Q: The target is a MerR family transcriptional regulator from Eubacteriales, possibly just one domain of it: MHSTYSITEVAEKLEISTSTIRKYEQDYFLDIIRNEIGHRVYTNSDIDILKKIIQLKNEGANIHLIRKMLDKEEIIKLPVEISNNESPAYVTYMDNIERFKIDIVEGLQEQFGGILQKELQEQEERIVERITQKQSEQIRAENSRLMDYIAVTREEEKKKGFFGRLFNR

The starting design is this minibinder: SRRRRRVLRAALAAFRRDLLRFLDRFFARLAADPRRPSGDPVIRRLLSEYEPLAARHLRRYRRALAQ

Predicted complex (target, then binder):
Amino acid sequence: MHSTYSITEVAEKLEISTSTIRKYEQDYFLDIIRNEIGHRVYTNSDIDILKKIIQLKNEGANIHLIRKMLDKEEIIKLPVEISNNESPAYVTYMDNIERFKIDIVEGLQEQFGGILQKELQEQEERIVERITQKQSEQIRAENSRLMDYIAVTREEEKKKGFFGRLFNR
Amino acid sequence: SRRRRRVLRAALAAFRRDLLRFLDRFFARLAADPRRPSGDPVIRRLLSEYEPLAARHLRRYRRALAQ
Repeated sequence: MHSTYSITEVAEKLEISTSTIRKYEQDYFLDIIRNEIGHRVYTNSDIDILKKIIQLKNEGANIHLIRKMLDKEEIIKLPVEISNNESPAYVTYMDNIERFKIDIVEGLQEQFGGILQKELQEQEERIVERITQKQSEQIRAENSRLMDYIAVTREEEKKKGFFGRLFNR
Repeated sequence: SRRRRRVLRAALAAFRRDLLRFLDRFFARLAADPRRPSGDPVIRRLLSEYEPLAARHLRRYRRALAQ
């Protein structure tokens, strides 16, 4: 009825290394039974615990949070010295860290976004400046061409008037 | 312009992904420290490690805007 697994079978099943399984046993104080020869024997319950650890780590939980959650659910039993690290002072410290992480994420995203938006705005202002300068240059060029046309037309009119009087006298 | 807004959005998305990974690693190291460091030393260390990440993303953004 009760299935048991070797560390190699568990590693294959969970797609992690046997060294990772040993690390988790150490980190989370797992009570893994050993057979008569001394080999680790894992139950389905042990595998479920390992799966939960993997899931929580994939969700970004650190070792201290995972320990706290597993201990609170009575899945593991933490040593007294580790339980003292989960004291009200330690819980307050970890809560302060988590609040700080939230604030830092929001603050750094806002700061960096502001830098990018400011540089975008400055570039757009330079583009508008260049367009305005080009429009001023175009207006000046048109006025210069108009002034040239007026000057040539006045010269032609003066020549016609002078020659007309000269020839017709 | 529409292109510059796309560049901005892409830069912010890439920055956010790297920022979250960086902060996950930084706070994992902090939480594992048995001395429970806090206050200004932690902030200074965080900003010191953050600065190269921000600089890389800013350089990528400037190059994309220049095209």

How does it sit?

A: Its two helices lie along a helical stretch of the target, from Y90 to Q123. They cover hydrophobic target residues such as F100, I104, L108, F112 and L116, while binder D24 and R62 form salt bridges with target K101 and E119. Every structure here, and every gain, loss or tie, is a computational estimate, not a measurement.

Q: Each round alters the template, meaning the best design so far. The first is A11->M, where the alanine grazes target L116. Should I expect binding to stay intact or shift?

A: Expect a large drop. M11 still only grazes L116, and binder R4 loses its hydrogen bond to target Q123. The extra bulk may disturb the fit.

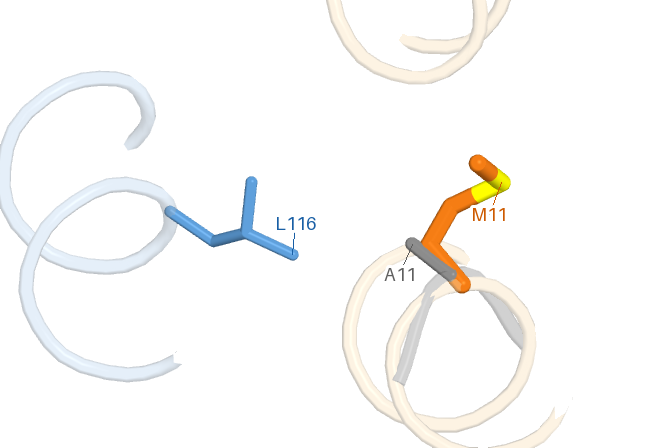
A11->M beside target L116, with the old side chain gray, the new one orange and target residues blue. Each close-up shows one of several predicted models, with close polar atoms joined by dashes; a bond that most other predictions lack is treated as absent in the text.

Q: Next is L12->I/F27->P/A31->Q/A54->V. In order, the old residues touch target L116, the I97/F100/K101 patch, M94 and F112. What happens to binding?

A: It is predicted to erode severely, and no reliable pose emerges. Proline within a helix is a natural suspect, but no change is tested alone.

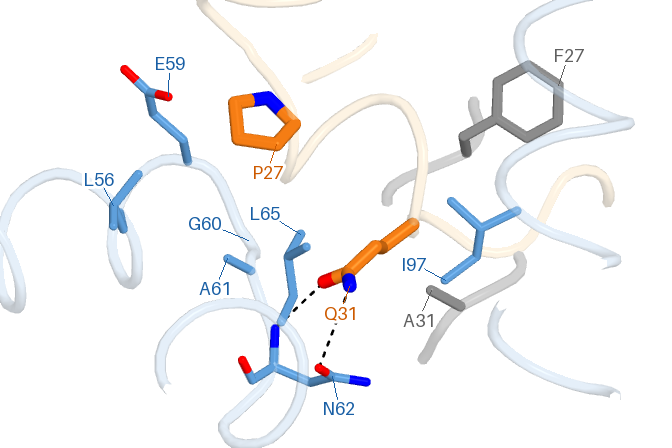
F27->P and A31->Q, with target residues including L56, E59, L65 and I97.

Q: Binder Y61 rests on target L116 and hydrogen-bonds to its backbone. Is Y61->F likely to make the binder stickier?

A: No, predicted binding is about the same, so the template stays. F61 lies against target L116, E119 and L120, perhaps making up for the missing hydrogen bond.

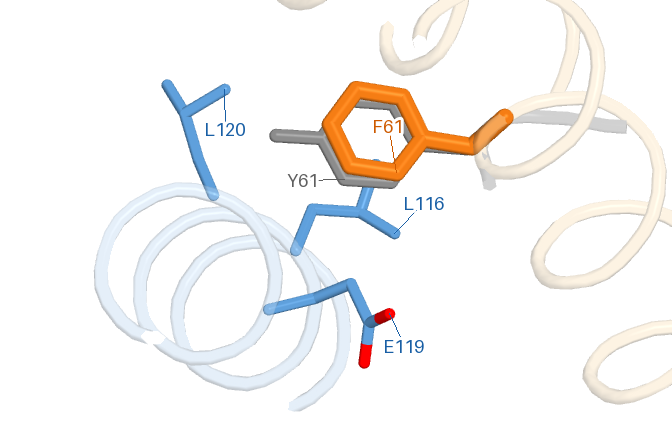
Y61->F with target L116, E119 and L120.

Q: Binder R16 leans on target Q109. Should R16->M count as a gain of binding?

A: No, it is a large predicted loss, with no dependable pose. Methionine keeps a long chain but drops the charged tip, which may matter beside a polar glutamine.

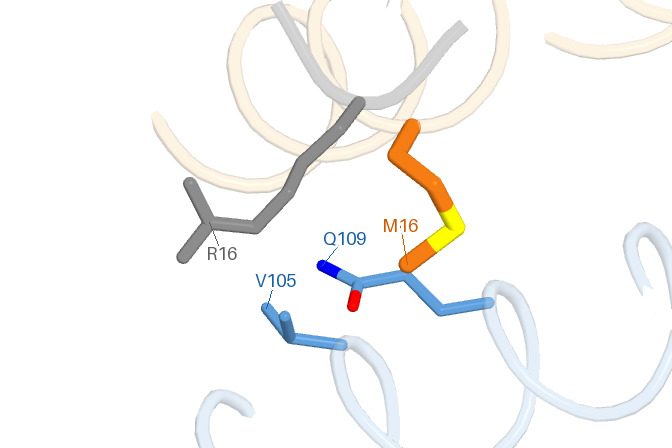
R16->M with target V105 and Q109.

Q: In L23->V/S48->R, the leucine touches target I104 and V105, and the serine has no lasting contact. Should I expect binding to shift?

A: Yes, for the better in the prediction, and this becomes the template. V23 meets target K101 and V105, and binder L19 now reaches V105, while R48 finds no steady partner. The smaller valine may let the helix settle closer, though either change could be responsible.

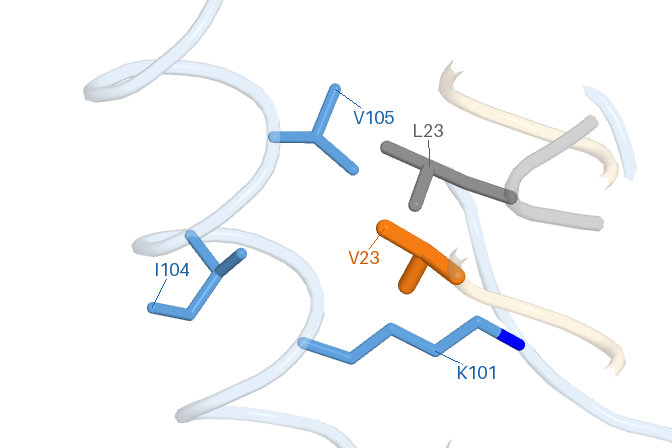
L23->V with target K101, I104 and V105.

Q: Binder L65 just brushes target L120 and Q123. What does L65->Y do?

A: It erodes predicted binding. The ring presses on both residues, but binder A54 and L58 leave target F112, and Y61 loses its hydrogen bond. Bulk at this end may lever the second helix away.

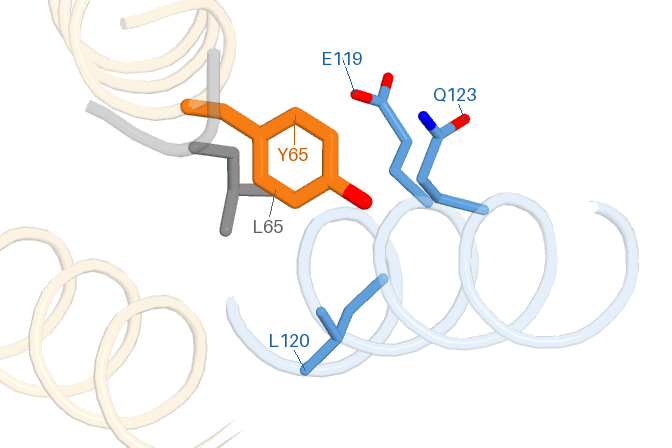
L65->Y with target E119, L120 and Q123.

Q: Binder F15 covers target L108, Q109 and F112, and Y50 also touches L108. Is F15->V/Y50->H likely to be stickier?

A: No, it is predicted to be far less sticky, and its placement is uncertain. Both changes take hydrophobic surface away from L108, a plausible shared cause.

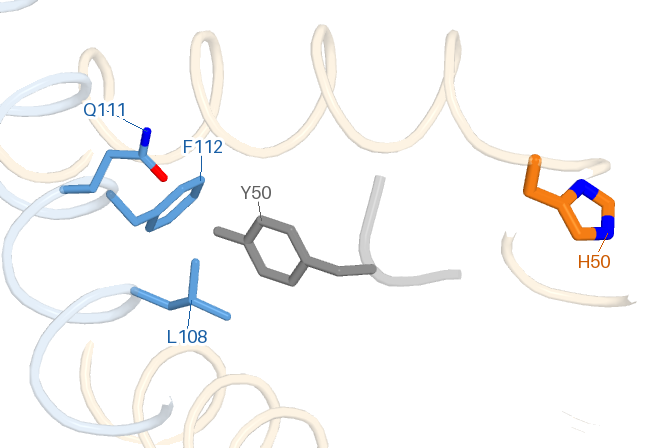
Y50->H with target L108, Q111 and F112.

Q: F15->L/L30->E replaces that same phenylalanine and a leucine touching target I97. Is that a gain of binding?

A: No, it loses predicted binding. L15 keeps only F112, E30 holds nothing steadily, and binder F27, A31 and R36 lose target I97, M94 and Y93, respectively. A charge may suit that largely hydrophobic stretch poorly, but the smaller residue at 15 could also contribute.

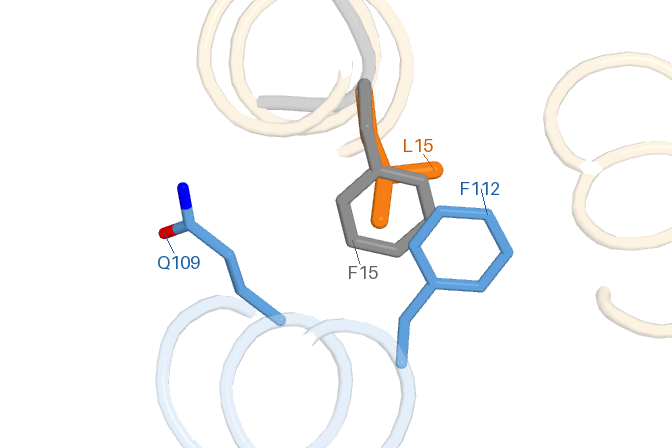
F15->L with target Q109 and F112.

Q: Binder R4 rests on target L120. Should I expect R4->W to leave binding intact?

A: Yes, essentially intact as modelled, and the template stays. Tryptophan spreads over target L120, Q123, E124 and I127, so extra coverage at this edge apparently adds little.

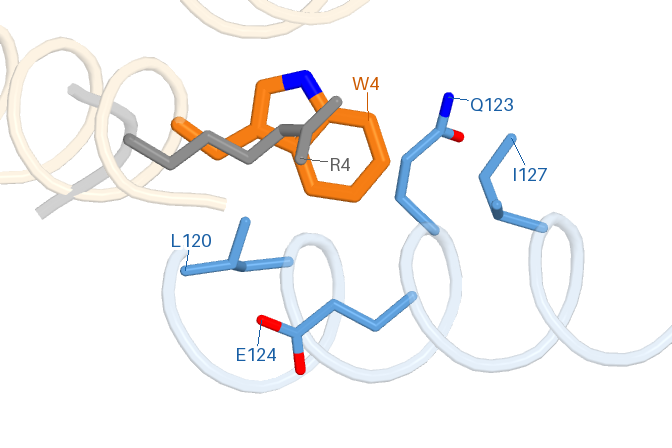
R4->W with target L120, Q123, E124 and I127.

Q: Now F15->H/L20->K/D40->F/Y61->F. F15 covers target L108, Q109 and F112, L20 touches V105, D40 has no steady partner, and Y61 holds L116. How does binding respond?

A: Predicted binding rises, and all four changes enter the template. H15 hydrogen-bonds to target Q109 while staying against F112, and the backbone of binder L12 and R16 also bonds to Q109. F40 reaches target L56 on another helix, F61 spans L116, E119 and L120, and K20 only skims V105. The bonds around Q109 and the new hydrophobic foothold are plausible contributors, but neither is isolated.

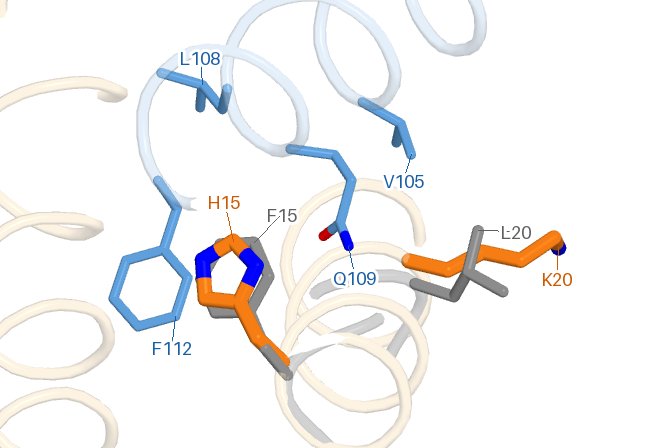
F15->H and L20->K with target V105, L108, Q109 and F112.

Q: Binder L8 touches target L116 and L120, H15 and R16 bond to Q109, and F40 touches L56. Is L8->R/H15->F/R16->E/F40->R likely to be stickier?

A: No, far less sticky by prediction, and the pose shifts. R8 bonds to the backbone of target G113 and E16 to Q109, but R40 loses L56, and the bonds from binder positions 12 and 15 to Q109 disappear. Putting charges at hydrophobic contacts may be part of the cost.

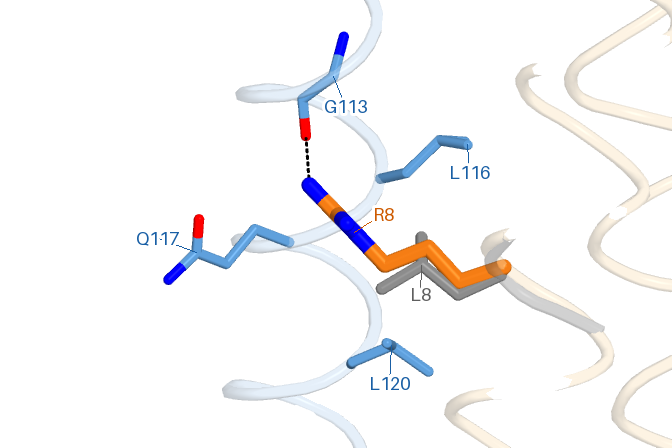
L8->R with target G113, L116, Q117 and L120.

Q: Binder L30 now only grazes target Y93. Is L30->V a gain of binding?

A: No, it is predicted to be neutral and is not kept. V30 grazes target M94 instead, which suggests a marginal position in this template.

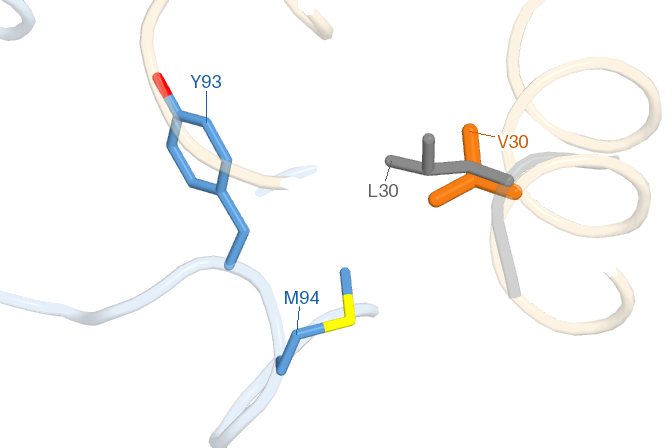
L30->V with target Y93 and M94.

Q: Binder L58 lightly touches target F112, I115 and L116. Should I expect L58->V to shift binding?

A: Expect about the same binding, so leucine stays. V58 skims the same residues plus target E119, while binder L12 trades target L116 for F112. A loose contact like this seems to tolerate a smaller side chain.

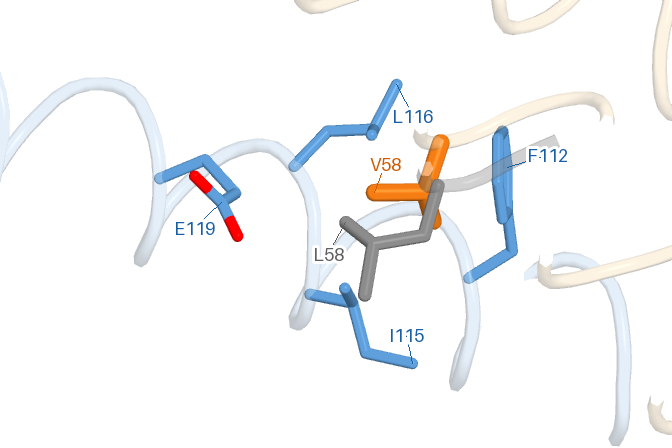
L58->V with target F112, I115, L116 and E119.

Q: Binder R62 forms a salt bridge with target E119. What does R62->E do?

A: It leaves predicted binding about as is, and the template is unchanged. E62 puts a like charge near E119, so the bridge appears to contribute little, perhaps because water screens the charges.

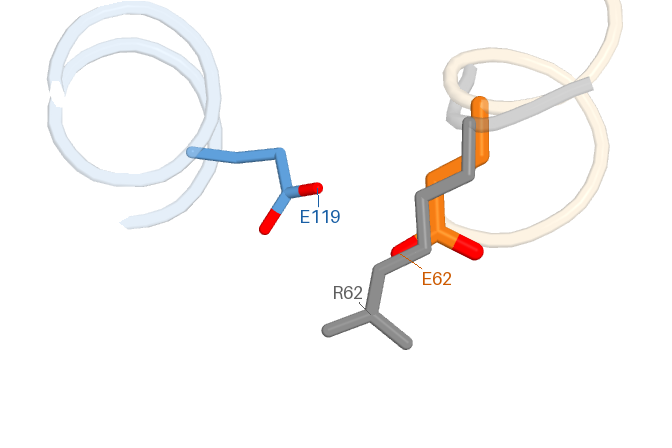
R62->E with target E119.

Q: Consider L19->W/I43->L/R44->M/L65->E. L19 touches target V105, L108 and Q109; I43 touches M69 and F100; R44 touches Q55 and E59; and L65 touches L120. Likely stickier?

A: No, predicted to be far less sticky, with no trustworthy pose. Tryptophan may crowd the middle of the interface, and glutamate is a poor partner for L120, but the causes cannot be separated.

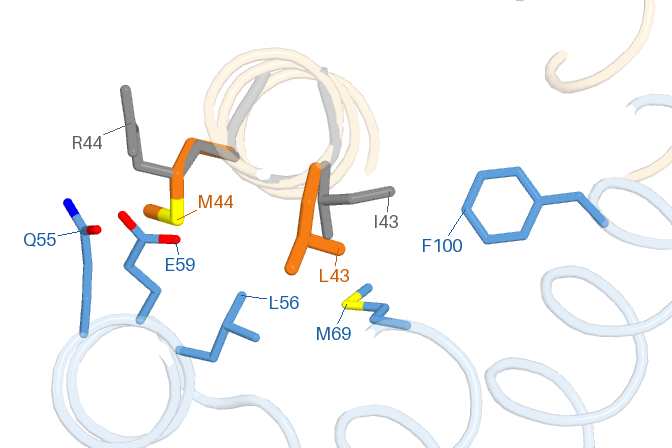
I43->L and R44->M with target Q55, L56, E59, M69 and F100.

Q: R44->L alone replaces that arginine lying against target Q55 and E59. Is it a gain of binding?

A: Yes, a large predicted gain, making it the new template. L44 sits on target Q55 and L56, joining binder F40. In the binder's loop, R36 and S38 now reach target L78 and K77, and binder V23 picks up target I104. Leucine probably suits the hydrophobic L56 better than arginine does, helping this end of the binder settle.

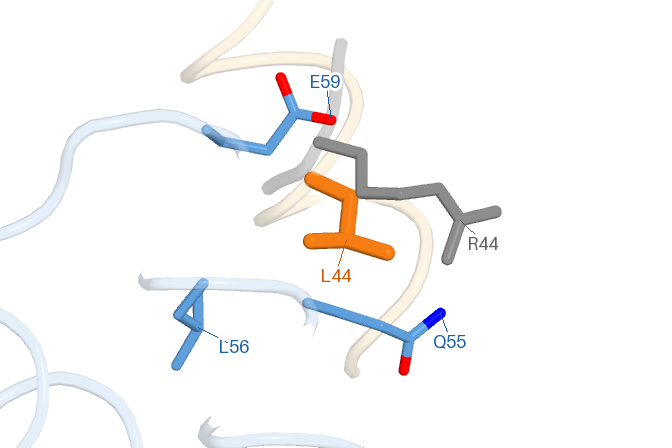
R44->L with target Q55, L56 and E59.

Q: Binder F61 spans target L116, E119 and L120. Should I expect F61->V to leave binding intact?

A: Yes, roughly intact in the prediction, and F61 stays. V61 keeps only L116, while binder L58 picks up E119. The ring seems dispensable.

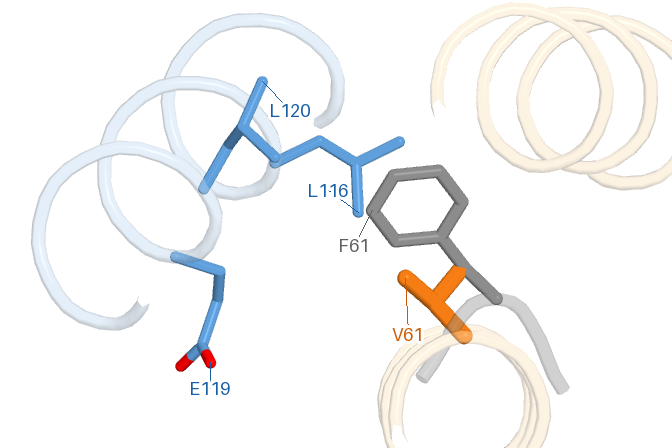
F61->V with target L116, E119 and L120.

Q: And what does F61->Y do at that same contact?

A: It sharply erodes predicted binding. Y61 regains the hydrogen bond to target L116's backbone, but binder R4 and L8 lose contacts with target L120, and F27 leaves I97. Tyrosine and phenylalanine tied in the starting design, so the effect depends on context. Here, accommodating the hydroxyl may pull the binder out of position.

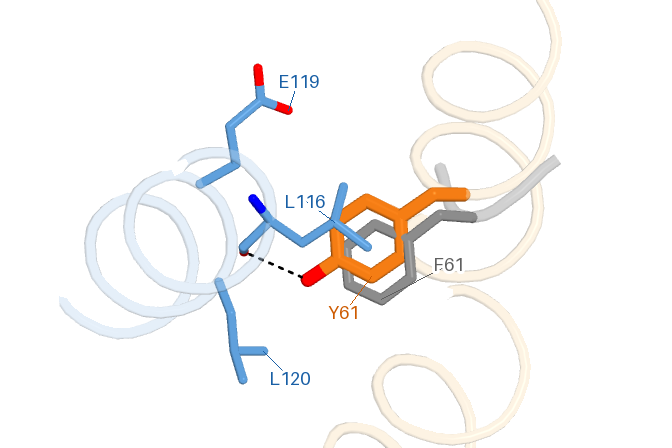
F61->Y with target L116, E119 and L120.

Q: Binder L58 now rests on target I115. Is L58->M likely to be stickier?

A: No, it is predicted to be far less sticky. M58 adds target L116, but binder L12 loses L116, V23 loses I104, and R36 loses L78. Since valine was tolerated earlier, the longer chain may be nudging the binder aside, though the contacts don't fully explain so large a drop.

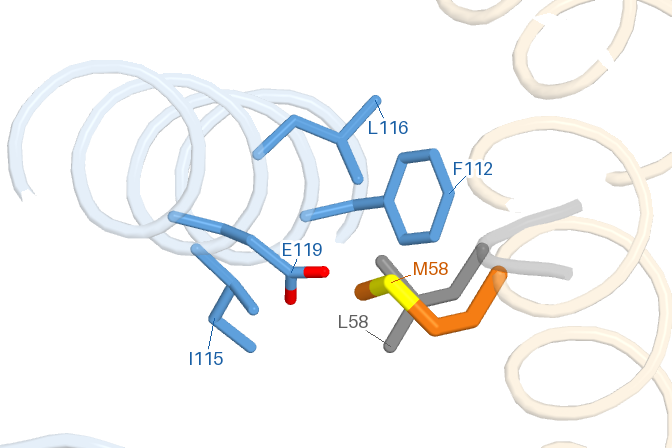
L58->M with target F112, I115, L116 and E119.

Q: Which design comes out best overall?

A: The template carrying F15->H/L20->K/L23->V/D40->F/R44->L/S48->R/Y61->F: SRRRRRVLRAALAAHRRDLKRFVDRFFARLAADPRRPSGFPVILRLLREYEPLAARHLRRFRRALAQ

Its modelled interface is confident, and it is predicted to bind far better than the start.

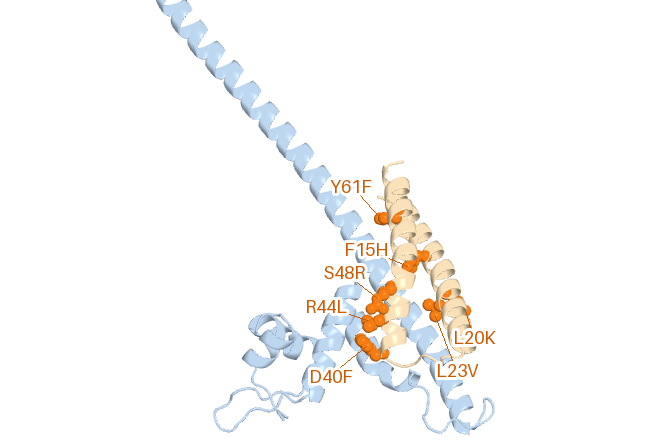
The final complex, with the target pale blue, the binder pale orange and side chains that differ from the start as orange spheres.

Q: What does this target want from a binder?

A: The predictions favor hydrophobic cover along the target's long helical stretch. Binder F27 lies on I97 and F100, V23 and L19 on I104, V105 and L108, Y50 on L108, and L8 and L12 on L116. Around target Q109 they favor polar partners, with H15 and R16, and binder D24 pairs with target K101.

They also favor a second hydrophobic foothold, with binder F40 and L44 on target L56, I43 on M69, I76 and F100, and the loop against I76 to L78. Leucine at 44 is the clearest single gain. Nearby, binder R48 ends up bridging to target E59.

Binder position 61 does well with phenylalanine or valine and 58 with leucine or valine, while 4, 30 and 62 show some latitude. The predictions argue against methionine at 11, 16 or 58, tyrosine at 65 and, in the later template, tyrosine at 61. Proline within a helix and charges at hydrophobic contacts also look unfavorable, though those appear only in combination with other changes.